Side-chain swaps in a minibinder modelled against a PE-PGRS family protein

The surface that the binder covered was the exposed edge of a β-sheet, together with part of the sheet's face and the neighbouring loops. It belonged to a PE-PGRS family protein from Actinomadura bangladeshensis, of which the sequence used may be a single domain. The binder was a 71-residue miniprotein.

Target sequence: MTAELLCQVLDAAAAAGSEPTGAFLTPVALTPVFTVAERSERRWRPVGRLHDAPQQAREALITYFRHVVPAVESPADADVARFAEAAELLEDETRRNGIAVAGRRFRIVRVERITLMGPDGPEPPRPTDFDAR

Starting binder sequence: QVNTIYIMIPLPDEDDDDGDGTKTYTVTRIVKALDADGNLRTAELTVIITITNKNGIIDDTVTVSLTFLDQ

All structures and outcomes below came from computation, and none from an assay. In the starting model, the binder's first strand paired with the target's edge through backbone hydrogen bonds from binder Ile5, Ile7 and Ile9 to target Ile114, Glu112 and Arg110. Each mutant was compared with the parent sequence, meaning the best design up to that point, and its swaps were dropped unless stated otherwise. Swapped residues always belong to the binder.

Ile7 to His, Val31 to Met and Lys32 to Asn together were predicted to impair binding severely. The mutant could not be placed reliably on the target. Ile7 had been paired with target Glu112, while in the second strand Val31 had rested on target Leu116 and Lys32 had only grazed the surface. A polar ring in the pairing strand may have been disruptive.

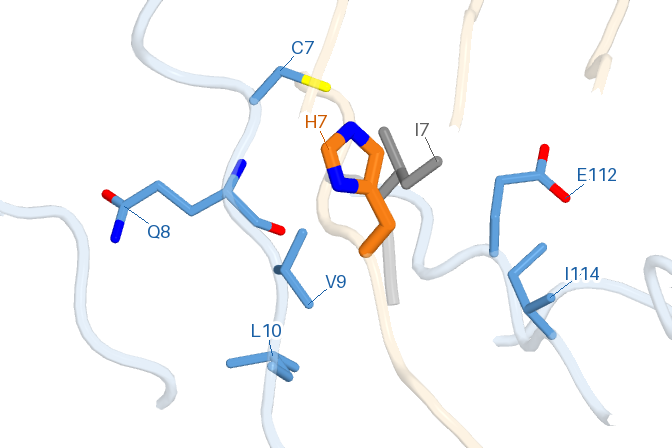
Ile7 to His near target Glu112 and Ile114, with the old side chain gray, the new one orange and target residues blue. Throughout, dashed lines are the polar contacts of just the one model drawn; some don't hold up in repeat predictions, and the text doesn't count them.

With Asp16 to Leu, Val27 to Leu and Leu45 to Met, the modelled grip on the target loosened. Leu16, in the loop after the first strand, could not keep the aspartate's salt bridge to target Arg107, and Met45, in the third strand, lost contact with target Pro27 and Leu116. These losses apparently outweighed the closer packing of Leu27 against target Val9.

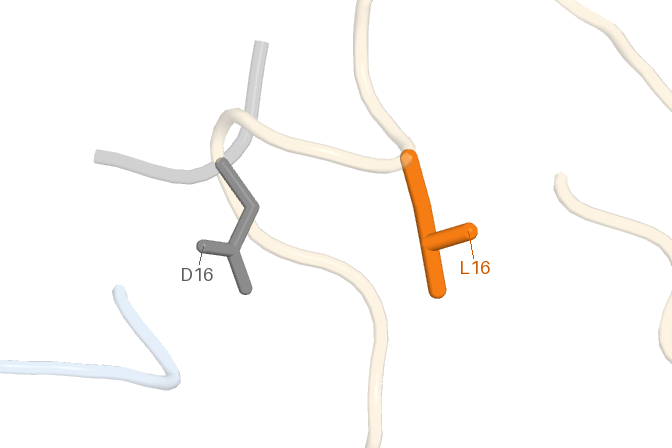
Asp16 to Leu, with the old binder laid onto the new pose and no target residue near enough to draw.

When introduced together, Pro10 to Asn, Val47 to Asn and Leu66 to Tyr greatly weakened predicted binding. No dependable complex emerged. Pro10 had lain against target Leu5 and Arg107, Val47 against target Ile114, and Leu66, in the fourth strand, against target Pro27. Adding polar groups at these largely nonpolar contacts was a plausible cause.

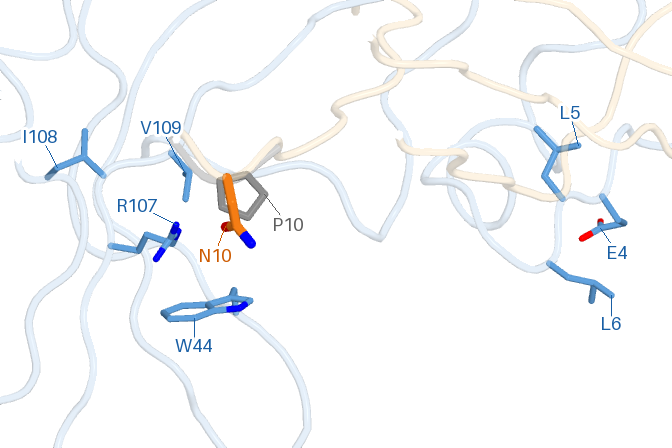
Pro10 to Asn among target Leu5, Trp44, Arg107 and Val109.

On making Ile5 to Lys, Lys23 to Phe and Tyr25 to Val, computed binding went down sharply. The binder's position became uncertain. Of the three original residues only Ile5 had steadily touched the target, packing on its Val9 and pairing with its Ile114. A charge there was suspect, although the two second-strand swaps might have disturbed the binder's own fold.

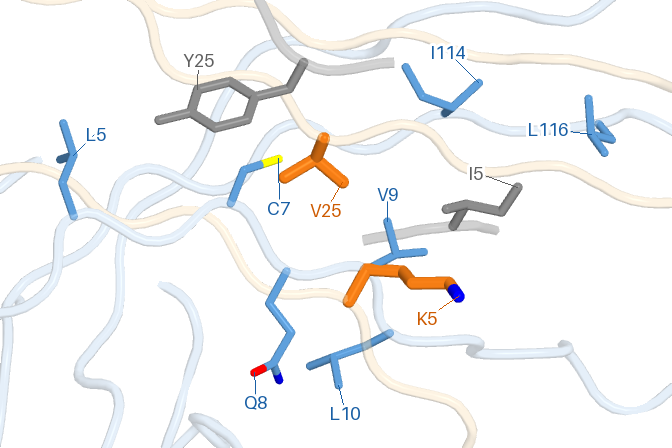
Ile5 to Lys and Tyr25 to Val, laid onto the earlier pose beside target Val9, Ile114 and Leu116.

For Tyr6 to His, Met8 to Asn and Lys23 to Met, the predicted direction of binding was downward. The binder shifted, and His6 kept target Val111 and Arg113 but lost Leu10. Met8 had reached target Gln8, Leu10, Trp44, Pro46 and Val109, whereas the short, polar Asn8 touched only Val109. Position 23 stayed out of contact, so thinner packing along the first strand seemed the likelier explanation.

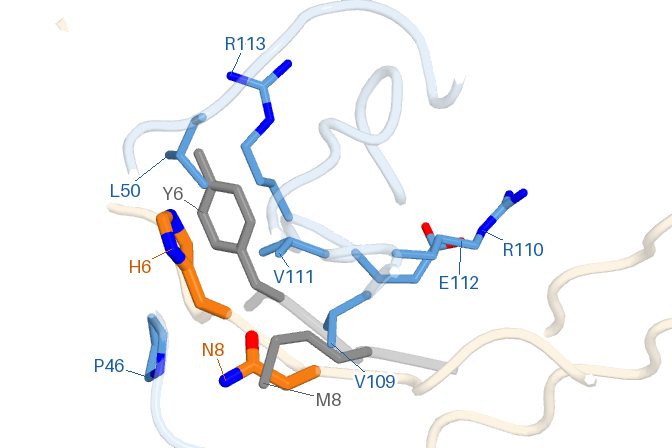
Met8 to Asn and Tyr6 to His beside target Pro46, Val109, Val111 and Arg113.

The mutant carrying Ile9 to Lys and Leu34 to Arg appeared a weaker binder in the model. Lys9 kept its backbone pairing and formed a salt bridge with target Glu112, but sat near the like charge of target Arg110, which may have offset the gain. Arg34, in the second strand, gave up target Phe24, Leu25 and Pro119, keeping Ala23 and bonding to the backbone of Gly22.

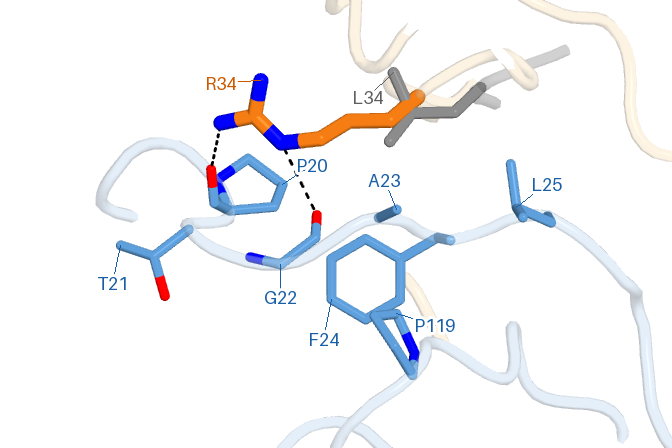
Leu34 to Arg near target Gly22, Ala23, Phe24 and Leu25.

Ile7 to Lys, Ile9 to Trp and Val62 to Ile were predicted to impair binding heavily. The model settled on no trustworthy arrangement. Both isoleucines had been paired with the target's edge, and Val62, in the fourth strand, had packed on target Glu112. Removing two β-branched side chains, which favor an extended backbone, may have undermined the pairing.

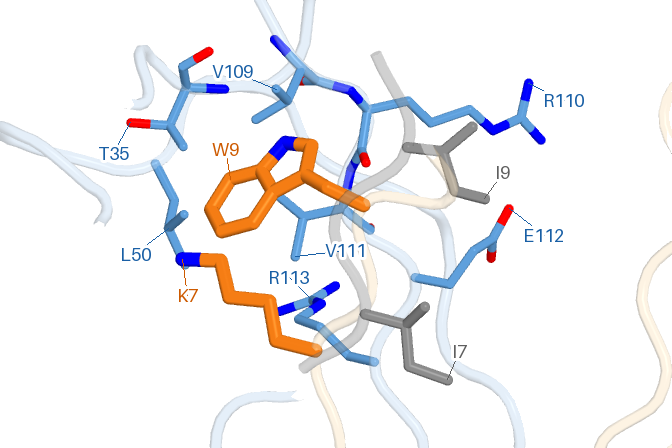
Ile7 to Lys and Ile9 to Trp, laid onto the earlier pose along target Arg110, Val111 and Glu112.

With Asn3 to Tyr, Tyr6 to Gln and Val27 to Gln, the computed grip slackened. Tyr3, in the N-terminal loop, left target Phe24 for Asp11, Ala13 and Pro20 while keeping its backbone bond to Leu116. Gln6 retained the tyrosine's partners, Gln27 packed on target Val9, and binder Val47 lost target Ile114. The contacts did not readily explain the decline.

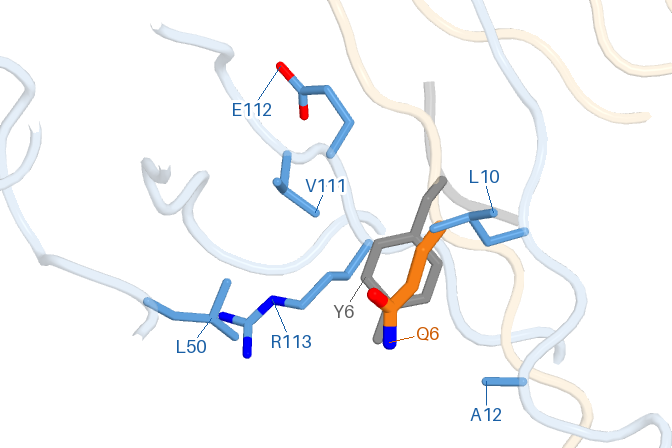
Tyr6 to Gln beside target Leu10, Val111 and Arg113.

Introducing Leu11 to Thr and Asp13 to Phe had little effect on predicted binding. In the loop after the first strand, Thr11 lost the leucine's packing on target Phe34, Pro54 and Ile108 but hydrogen-bonded to the backbone of Ile108 and Arg110. Phe13 lost the aspartate's bonds to target Asn97 and Gly98. The binder shifted, and new packing of Ile9 on target Arg110 and Ile49 on target Glu112 may have compensated.

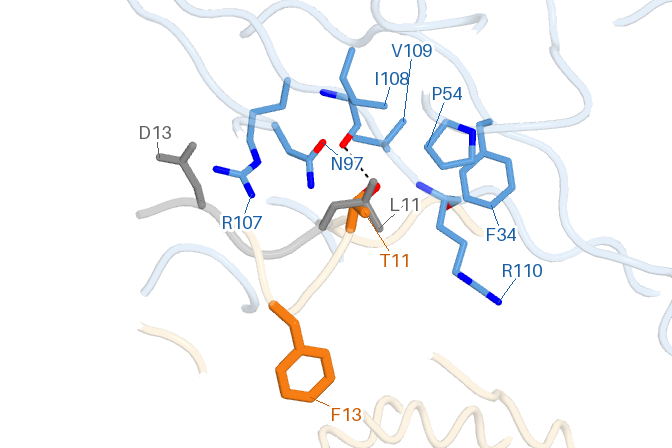
Leu11 to Thr and Asp13 to Phe near target Phe34, Asn97, Ile108 and Arg110.

On making Asn3 to Arg and Leu34 to Thr, modelled binding went up. The binder shifted, and Arg3 traded target Phe24 and Leu116 for a backbone bond to Glu123 and salt bridges with Glu123 and Asp129, despite the nearby Arg126. Thr34 only brushed the region that the leucine had packed against. A long cation reaching the acidic residues of the target's C-terminal loop offered a reasonable explanation, though neither swap was tested alone. Both were carried forward into the parent sequence.

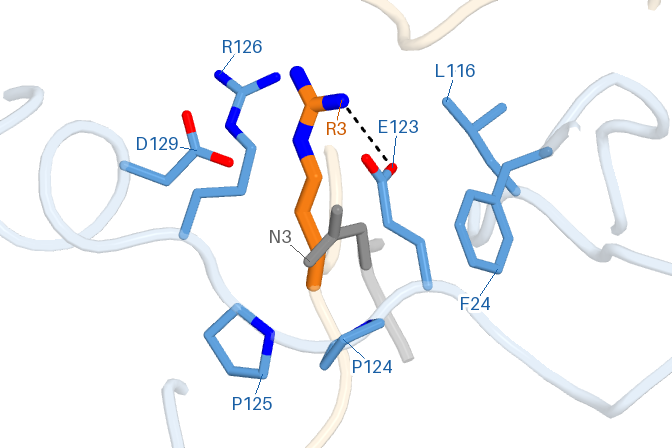
Asn3 to Arg with target Glu123, Arg126 and Asp129.

For Val2 to Pro, Glu14 to Asp and Val62 to Thr, the prediction showed no clear movement in binding. Pro2 kept target Pro122 but lost Thr115. Thr62 preserved the valine's packing on target Ala29 and Glu112, and added hydrogen bonds to Arg110 and Glu112. The shorter Asp14 lost the glutamate's hold on target Arg95, so gain and loss may have cancelled.

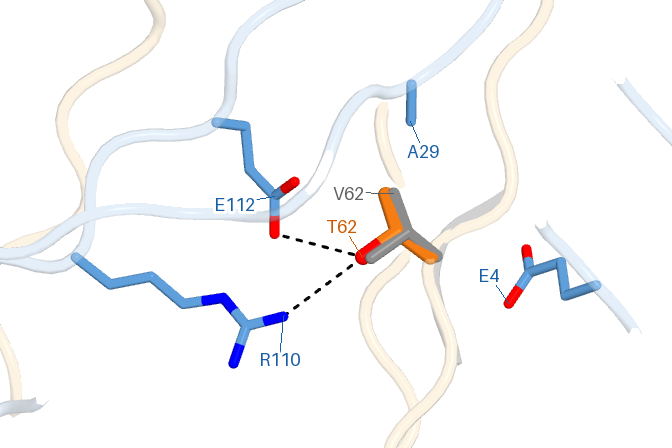
Val62 to Thr beside target Ala29, Arg110 and Glu112.

The mutant with Ile5 to Pro, Leu11 to Glu and Asp35 to Glu was modelled as a far weaker binder. It had no credible placement. Proline lacks an amide hydrogen and could have broken the pairing with target Ile114, while Glu11 put a charge where leucine had met target Phe34 and Ile108. Asp35 had been peripheral.

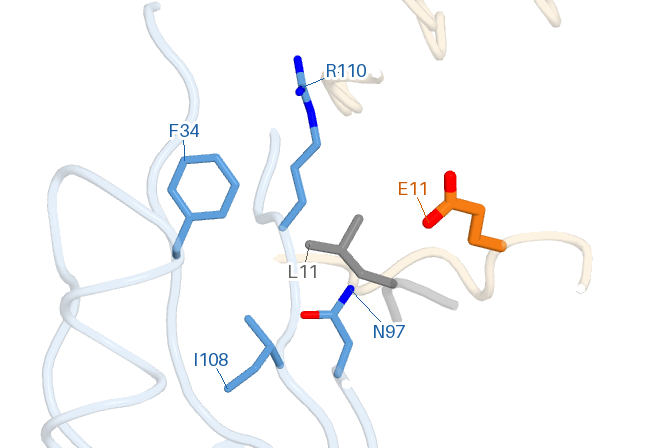
Leu11 to Glu, laid onto the earlier pose among target Phe34, Asn97, Ile108 and Arg110.

Arg3 to Ala, Ile9 to Lys and Leu11 to Ile were expected to impair binding greatly. Again the complex was poorly defined. Alanine could not form the arginine's salt bridges, Lys9 returned a positive charge to the vicinity of target Arg110, and Ile11 altered the shape presented to target Phe34 and Ile108. Any of these could have contributed.

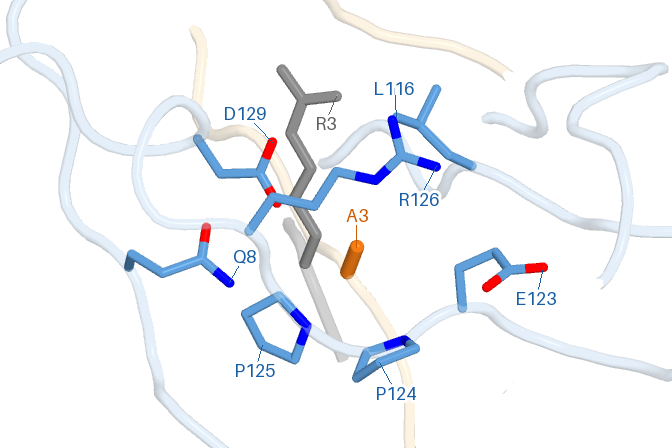
Arg3 to Ala near target Glu123, Arg126 and Asp129.

With Gln1 to Ile, Asp16 to Trp and Val47 to Trp, the predicted grip loosened markedly. Ile1 packed on target Pro125, which the glutamine had only skimmed, and Trp47 still met target Ile114. Trp16 lost a backbone bond to target Arg95, and binder Glu14 stopped packing on that arginine. The bulky rings may have fitted poorly, but the contact changes were modest for so large a drop.

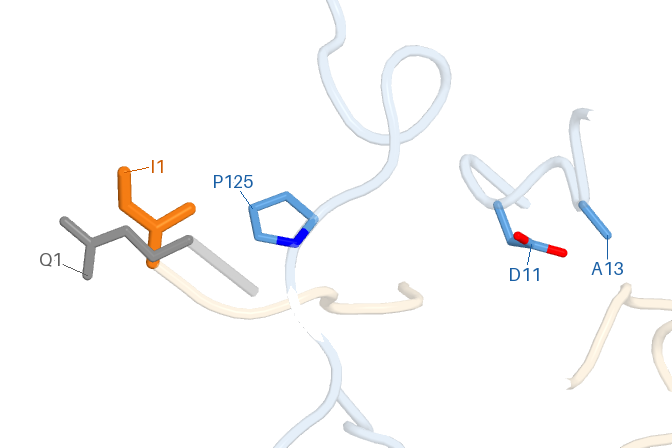
Gln1 to Ile near target Asp11, Ala13 and Pro125.

When combined, Arg3 to Ala, Tyr6 to Thr and Glu14 to Asp strongly reduced computed binding. In a shifted pose, Ala3 left target Glu123 and Asp129 and bonded through its backbone to Thr115 and Leu116. Thr6 met target Leu10 in place of Leu6, Val111 and Arg113, and Asp14 again lost target Arg95. All three shorter side chains had relinquished contacts, which probably added up.

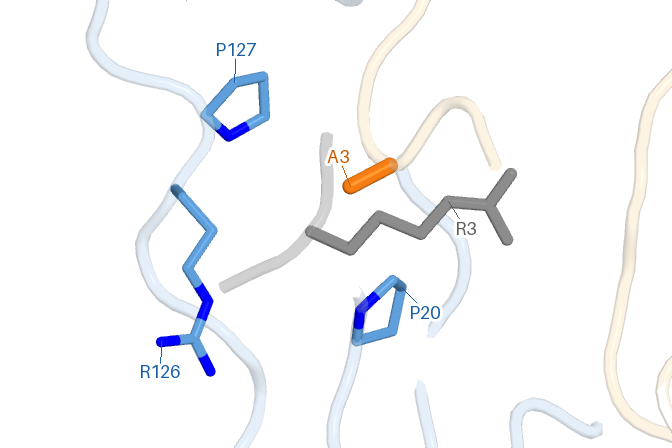
Arg3 to Ala, with the old binder laid onto the new pose near target Pro20, Arg126 and Pro127.

On making Ile9 to Val, Pro12 to Ile and Leu40 to Lys, predicted binding fell steeply. Val9 stayed paired with target Arg110 but no longer packed on Glu112, and Ile12 lost the backbone bond to target Asn97. Lys40, in the third strand, exchanged packing on target Arg126 for a salt bridge with Glu19. The binder moved, and its Pro10 left target Trp44 and Arg107, suggesting that the end of the first strand had come loose.

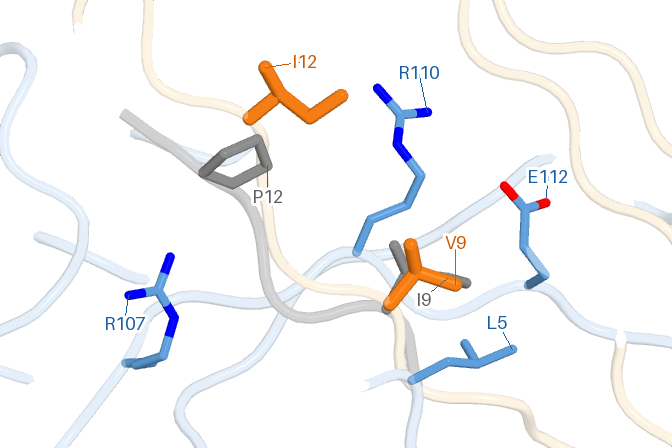
Ile9 to Val and Pro12 to Ile near target Arg107, Arg110 and Glu112.

For Val2 to Pro, Thr4 to Val and Val62 to Thr, the computed direction of binding was upward. Pro2 lay on target Pro122, Val4 packed on target Arg113 as the threonine had, and Thr62 again hydrogen-bonded to target Arg110 and Glu112, where a hydroxyl suited the charged surroundings. The earlier mutant with Pro2 and Thr62 had been neutral, so the difference lay in gaining Val4, keeping Glu14, or both. All three swaps joined the parent sequence.

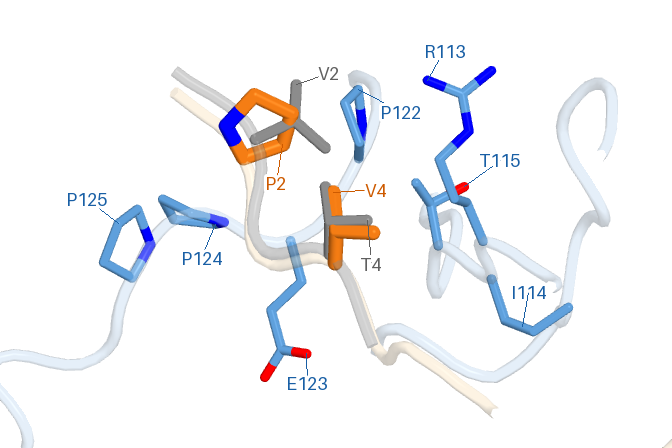
Val2 to Pro and Thr4 to Val beside target Arg113, Thr115 and Pro122.

The mutant bearing Leu11 to Gln and Thr34 to His emerged from the model as a much weaker binder. Gln11 kept target Phe34, Asn97 and Ile108 but lost Arg107 and Arg110. His34 replaced the threonine's hydrogen bond to target Arg126 with one to Glu123, and packed on Pro20 and Arg126. Binder Arg3 lost its packing on Glu123 and binder Pro10 left target Trp44 and Val109, so both ends of the first strand may have suffered.

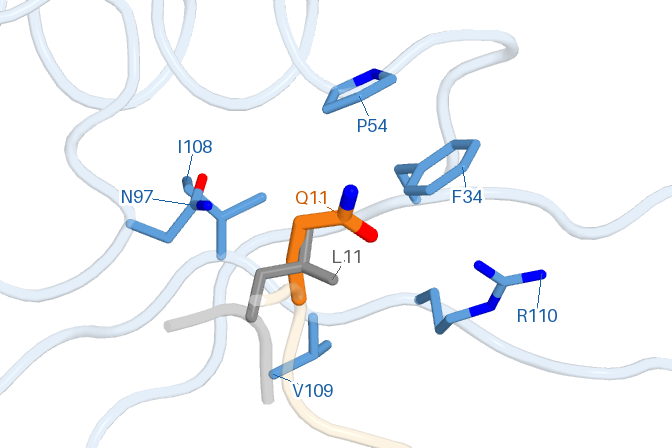
Leu11 to Gln among target Phe34, Asn97, Ile108 and Arg110.

Ile7 to Ala and Leu66 to Ser were predicted to impair binding substantially. Ala7 remained paired with target Glu112. Ser66 still touched target Pro27 but swapped packing on Leu25 for a hydrogen bond to its backbone. Binder Arg3 and Thr34 also lost their links to target Glu123 and Arg126. Two smaller side chains may have left the binder's sheet less well supported.

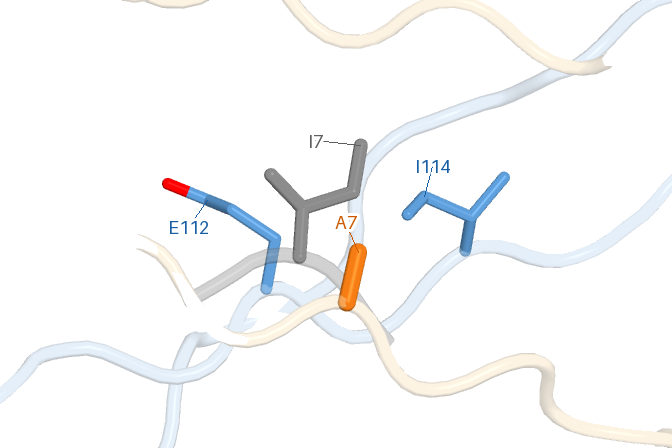
Ile7 to Ala beside target Glu112 and Ile114.

The best design overall combined Val2 to Pro, Asn3 to Arg, Thr4 to Val, Leu34 to Thr and Val62 to Thr. Its interface was modelled with confidence, and it was predicted to bind far better than the starting design.

Final binder sequence: QPRVIYIMIPLPDEDDDDGDGTKTYTVTRIVKATDADGNLRTAELTVIITITNKNGIIDDTTTVSLTFLDQ

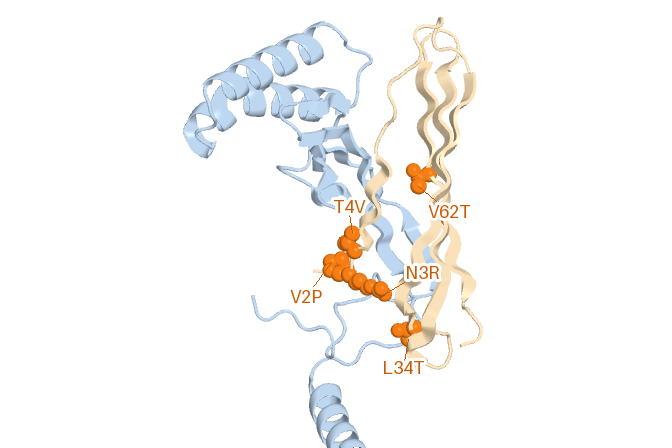
The whole final complex, with the target pale blue, the binder pale orange and side chains that differ from the start as orange spheres.

Because swaps were always made in groups, the preferences at single positions remained inferences. The predictions favored a binder strand paired with target Arg110 to Ile114, with isoleucine at binder positions 5, 7 and 9. Between these, they favored large side chains, with Tyr6 on target Val111 and Arg113, and Met8 on target Trp44 and Pro46. Binder Pro10 and Leu11 continued the packing onto target Trp44, Phe34 and Ile108, although threonine at 11 was tolerated in one mutant. On the sheet's face, nonpolar Leu45, Val64 and Leu66 of the binder covered target Pro27 and its neighbours.

Around that core, the models favored matched polar groups on the binder: arginine at 3 for target Glu123, small hydroxyls at 34 for target Arg126 and at 62 for target Arg110 and Glu112, and an acidic loop including Asp13 and Glu14 facing target Arg107 and Arg95. They disfavored mutants that put lysine, proline or smaller residues in place of the paired isoleucines, polar groups in place of Met8 or Leu66, or alanine in place of Arg3.